The target is a GlxA family transcriptional regulator with an amidase domain, from Burkholderiaceae, possibly represented by just one domain: MIAIQQYMLDNLAVEHTLASLAERAHMSARNMTRLFSKECGIRPTLFLNNARIDAARRYLESTDLPLRDIARWCGFDGTDGLRRTFQRRLQINPADYRSRFRSADSPDRRQDVVAHAR

The starting design is a 73-residue minibinder: SNFYKSTLSRRIFMLIPHYIKKYGKYMSEEDKALLEKLRKAAEDPEKRREAMNELLSLGRKLRRRKRAAKAAQ

This is the structural model for those sequences.
């Protein structure tokens, strides 16, 4: 299952289905999901969703890419999909997240900008 | 066809020229050498995720350097 994890992390914007991941792993979708959950501790779909939001946070912190490009690069359903997920998971919109991080990135203050999502 | 084996590789290749355009004046020769190393690492499935992490870290460093230079004006 490590190879499937790496594939998803390297290809966040690709539409992954249980069927396509299972074919890549050369097993049934049921067996792949069971093994993935056993080895990773979470289902493949939750793993992918977590990876997408984590990548978006890093792009917001580290680049000036427009929100539409970040959404596309991470596999969100447009800017609206990115905003909904950020509001739900981190309780802040992406533009405000970026602004708060950049204010906190001054020479005098390197503090936690946002607690990790639950 | 092996040039872009993953979307992550493609993202690294797209960010590098963006950084050069935006931060080129603030790059040392060591920073430029790092970019070339990261471009090559993006082609390696075992190295590309760390290469992206290093590239993003460099972007933050260059942004801080640019901001400091503007504040000194």
């Amino acid at each position: 299952m490590i190879a499937i994890q790496q594939y998803m992390l390297d290809n966040l914007a690709v539409e992954h289905t249980l069927a396509s991941l299972a074919e890549r792993a050369h097993m049934s979708a049921r067996n792949m999901t069971r093994l993935f959950s056993k080895e990773c501790g979470i289902r493949p779909t939750l793993f992918l969703n977590n990876a997408r939001i984590d990548a978006a946070r890093r792009y917001l912190e580290s680049t000036d890419l427009p929100l539409r490009d970040i959404a596309r690069w991470c596999g969100f359903d447009g800017t609206d999909g990115l905003r909904r997920t950020f509001q739900r998971r981190l309780q802040i919109n992406p533009a405000d997240y970026r602004s708060r991080f950049r204010s906190a990135d001054s020479p005098d203050r390197r503090q936690d900008v946002v607690a990790h999502a639950r | 066809s092996n040039f872009y084996k993953s979307t992550l590789s493609r993202r690294i290749f797209m960010l590098i020229p963006h950084y050069i355009k935006k931060y080129g004046k603030y790059m040392s020769e060591e920073d430029k050498a790092l970019l070339e190393k990261l471009r090559k690492a993006a082609e390696d499935p075992e190295k590309r995720r760390e290469a992206m992490n290093e590239l993003l870290s460099l972007g933050r460093k260059l942004r801080r350097r640019k901001r400091a230079a503007k504040a000194a004006q």

The binder's first and third helices lie against a mostly helical site. There the target offers an acidic D10, the aromatic rings of Y59 and W73, a polar stretch from E61 to D64, and a patch around F101, R102 and D105. Every structure and binding outcome here is computed, and none is measured. Each mutant is made from and compared with the reference, the best design so far.

Binder T7, on the first helix, hydrogen-bonds to target D10 and N11. Does T7S outperform the reference? No, it is predicted to underperform. Serine keeps the bonds made by its backbone and rests against target N11, but the side-chain bond to the backbone of target D10 disappears, as does binder R49's salt bridge to that residue. Threonine's methyl group may help aim its hydroxyl.

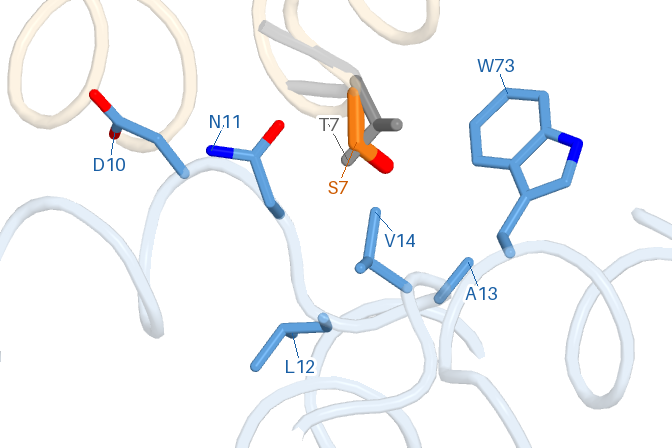
T7S, with the old side chain in gray, the new one in orange, and target residues including D10, N11 and A13 in blue. In every panel, a dashed line is a polar contact in that particular model; the description keeps to bonds found in a majority of the models.

Binder R11 lies against target W73, near the like charge of target R72. What does R11M do to affinity? It lowers predicted affinity sharply, and no reliable complex emerges. Any relief from charge repulsion is apparently outweighed, though the contacts do not show by what.

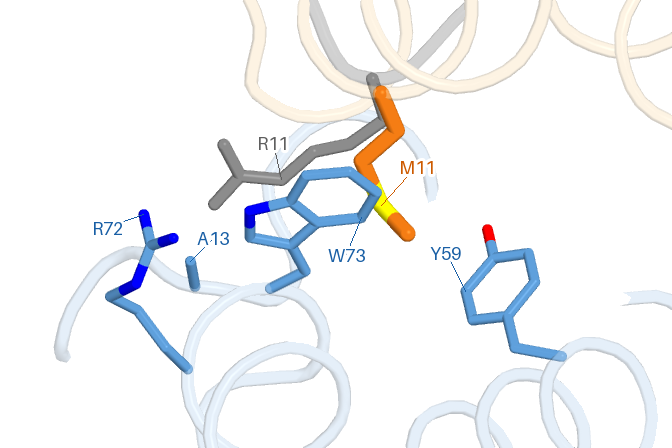
R11M beside target Y59, R72 and W73.

Binder L56, on the third helix, nestles among target R58, Y59 and S62. How would you rate L56I? Very harmful, the prediction says. The binder finds no convincing placement. Isoleucine has leucine's size but branches nearer the backbone, which probably fits this spot badly.

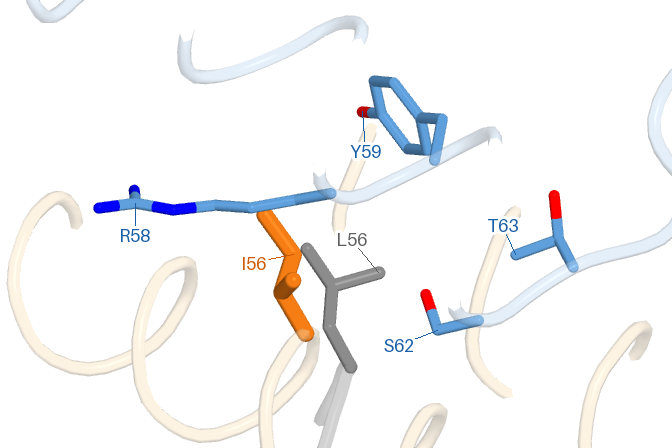
L56I among target R58, Y59, S62 and T63.

Binder E46 sits in a loop, with no lasting target contact. Does E46Y improve the fit at the interface? No, modelled binding is about the same, so the change is not kept. Tyrosine makes no lasting contact either, which likely explains the indifference.

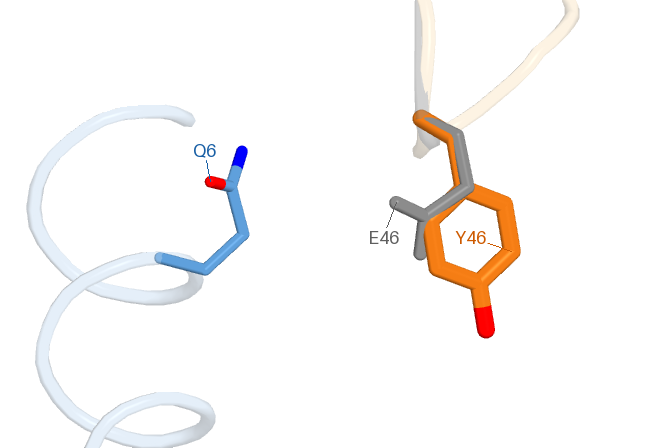
E46Y shown with target Q6.

Binder S6, in the loop before the first helix, touches target D10. How does S6Y look for binding? Unremarkable, with predicted binding essentially unchanged, and the reference stays. Tyrosine reaches target R72 and W73, and binder R11, L15 and Y23 gain contacts, but binder T7 loses its hydrogen bonds to target D10 and N11. Gains and losses seem to cancel.

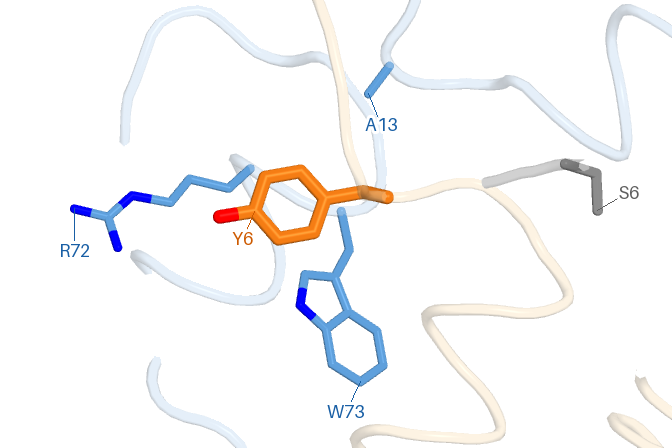
S6Y near target A13, R72 and W73, with the old binder laid onto the new pose.

Binder R60, on the third helix, hydrogen-bonds to target S62 and leans on target F101. Does R60K beat the reference? No, it falls short in the prediction. Lysine still touches target S62 but loses the hydrogen bond and the aromatic contact, suggesting that arginine's reach and flat tip both matter.

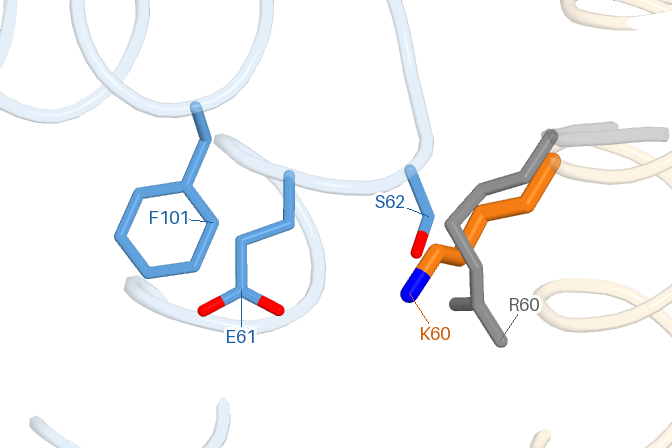
R60K beside target E61, S62 and F101.

Binder L8 rests on target D10, and their backbones share a hydrogen bond. What happens to affinity with L8F? It is expected to fall steeply. Phenylalanine still touches target D10, but the backbone bonds from binder positions 7 and 8 are gone. The larger ring may push the start of the helix out of alignment.

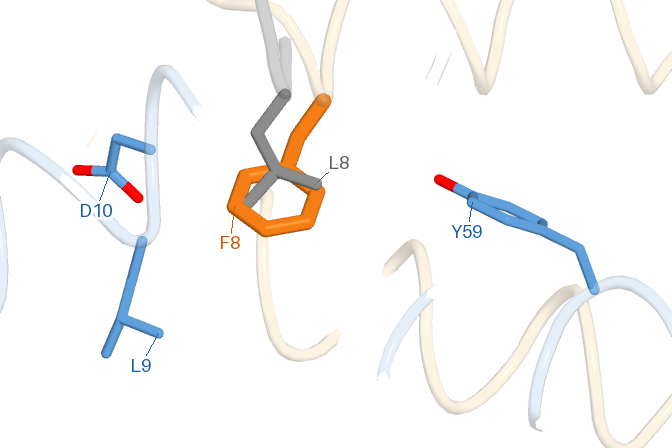
L8F with target L9, D10 and Y59.

Back at binder S6, which lies against target D10, how does S6N rate? Most likely very harmful to binding. Asparagine holds no steady contact, and binder T7 loses its hydrogen bonds to target D10 and N11. Tyrosine costs the same bonds, but here nothing seems to compensate.

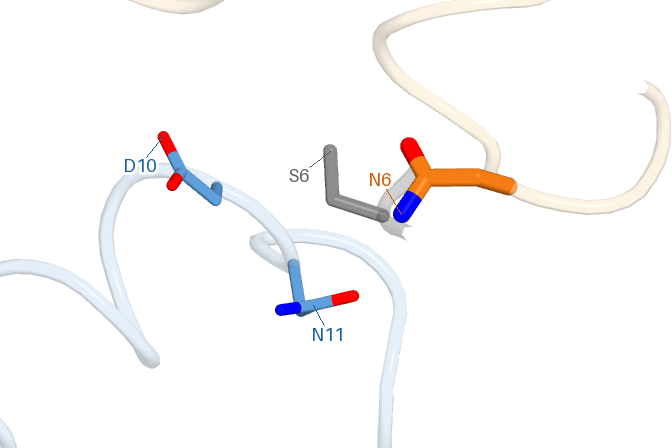
S6N near target D10 and N11.

Binder M52, on the third helix, presses against target Y59. Does M52I make the surfaces more complementary? No, computed binding is far worse, and the complex becomes uncertain. A long, flexible methionine can plausibly settle against the ring where a shorter, branched isoleucine cannot.

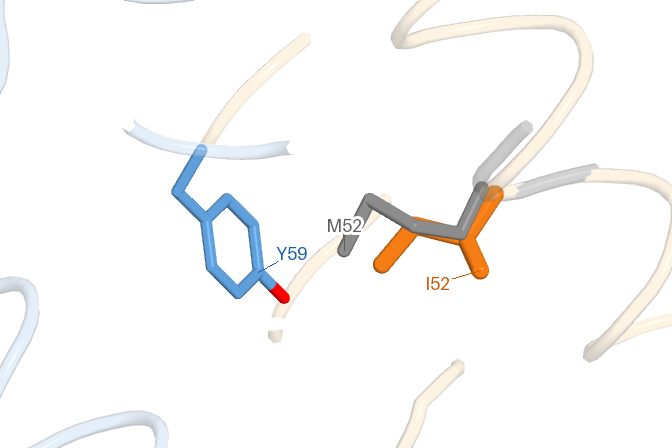
M52I beside target Y59.

How does R11N look, given that the binder's arginine touches target W73 close to target R72? Poor, as predicted binding deteriorates greatly. With no dependable bound structure, there are no new contacts to explain why this reference tolerates neither methionine nor asparagine here.

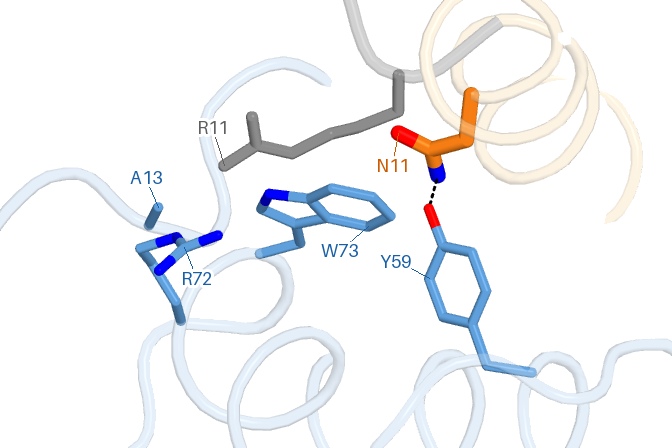
R11N with target A13, Y59, R72 and W73.

Binder R63, on the third helix, bonds to the backbone of target E61, pairs with target D105 and lies against the positive target R102. Does R63E outperform the reference? No, it is predicted to do far worse, with no clear way of docking. Glutamate might attract target R102, but probably meets repulsion from target E61, D64 and D105.

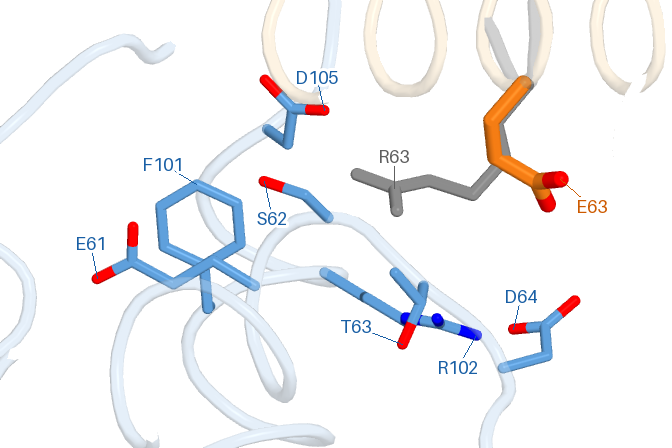
R63E laid onto the earlier design's pose, near target E61, D64, R102 and D105.

Binder L15, on the first helix, sits against target W73. What does L15I do to affinity? It lowers modelled affinity by a wide margin. Isoleucine keeps that contact and adds target T63, yet binder S6 and T7 lose contacts with target D10 and N11. The altered branching may shift the helix, at a cost that new bonds from binder L56 and R67 do not repay.

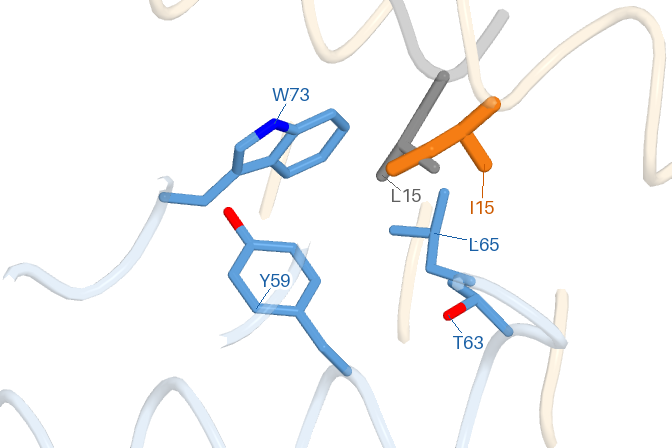
L15I among target Y59, T63, L65 and W73.

Return to binder R63, with its links to target E61 and D105 and its like-charged neighbour, target R102. How would you rate R63M? Beneficial, by prediction, and this mutant becomes the reference. Methionine settles on target S62 and T63. Binder Y23 gains a hydrogen bond to target D64, and binder L56 a backbone bond to target S62, although binder T7 loses its side-chain bond. A neutral, flexible residue likely avoids the repulsion that either charge meets here.

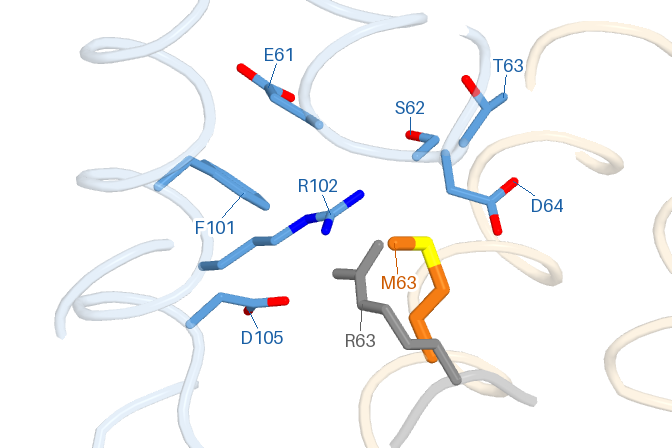
R63M near target E61, S62, T63, R102 and D105.

Binder R48, on the third helix, forms a salt bridge with target D10. Does R48F improve complementarity? No, predicted binding worsens. Phenylalanine finds no stable partner, and binder T7 and L8 lose backbone bonds, despite added contacts from binder R11 and L15. The charge pair probably steadies this end of the interface.

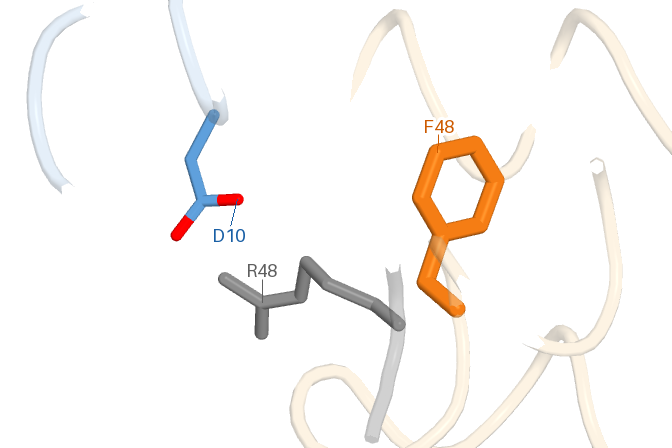
R48F shown with target D10.

How does L15A look, replacing the binder leucine that touches target W73? Poor, with a large drop in computed binding and no trustworthy complex. Alanine is presumably too short to reach the ring. Together with L15I, this suggests that both size and shape count.

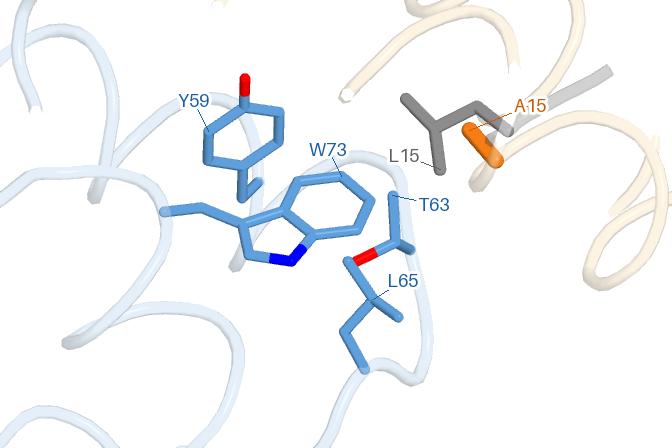
L15A with target Y59, T63, L65 and W73.

Binder H18, on the first helix, only grazes target D64. Does H18E do better than the reference? No, it is expected to bind less well. Glutamate makes no lasting contact. Binder R60 gains a salt bridge to target E61, but binder R48 loses its own to target D10, and binder T7 its bond to target N11. Repulsion from target D64 may nudge the binder aside.

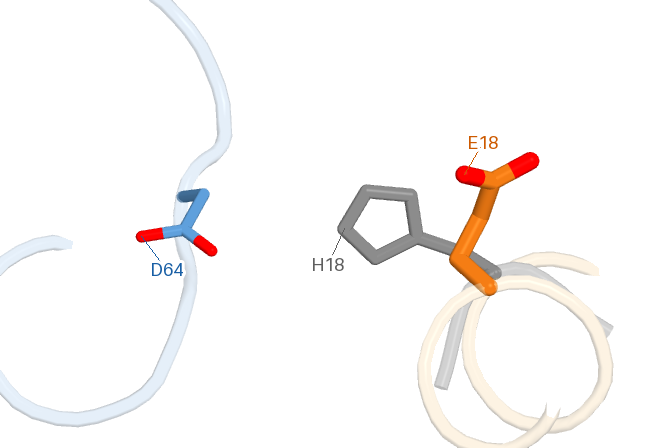
H18E beside target D64.

In the reference carrying R63M, binder R11 still lies on target W73 near target R72. What does R11N do to affinity here? It raises predicted affinity, and the change is kept. Asparagine stays against target W73 and hydrogen-bonds to target Y59. Binder T7 regains its side-chain bond to target D10 and touches target A13, while binder L15 reaches target T63, though binder L56 loses its backbone bond. Trading a like charge for a hydrogen bond plausibly helps. Since the same change fares badly without R63M, its value depends on that distant position, for reasons the contacts leave open.

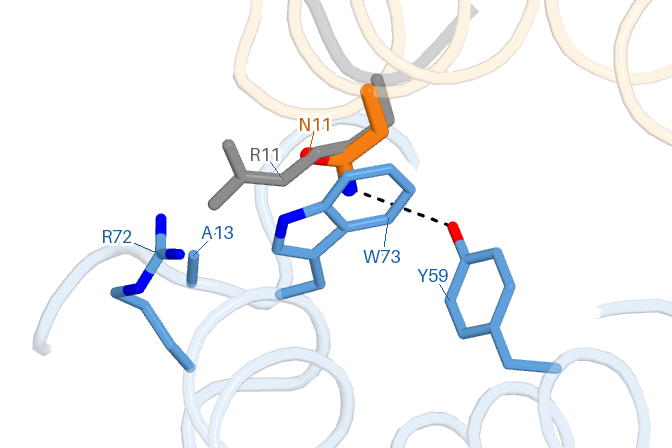
R11N among target A13, Y59, R72 and W73.

The best design overall is R11N/R63M, with a confidently modelled interface and far better predicted binding than the start: SNFYKSTLSRNIFMLIPHYIKKYGKYMSEEDKALLEKLRKAAEDPEKRREAMNELLSLGRKLMRRKRAAKAAQ

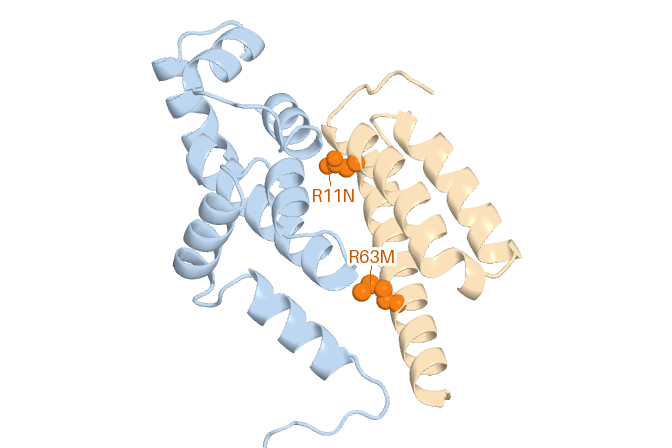
The final complex, with the target in pale blue, the binder in pale orange and the side chains changed by R11N/R63M as orange spheres.

What does this target want from a binder? The predictions favor a grip on target D10, with binder S6 beside it, T7 and L8 supplying hydrogen bonds, and R48 and R49 supplying salt bridges. In the middle, they favor hydrophobic side chains of the right shape: binder M14 and L15 on target W73, and binder M52 and L56 on target Y59. Farther along, they favor arginine at binder position 60 for target S62 and F101, and methionine at binder position 63, while binder R64 and R67 pair with target D105. With that methionine present, asparagine suits binder position 11.

In the binder, the predictions argue against isoleucine at 15, 52 or 56, alanine at 15, phenylalanine at 8 or 48, and glutamate at 18 or 63, near the target's acidic residues. They also caution against losing the hydrogen bonds at the start of the first helix with nothing gained in return.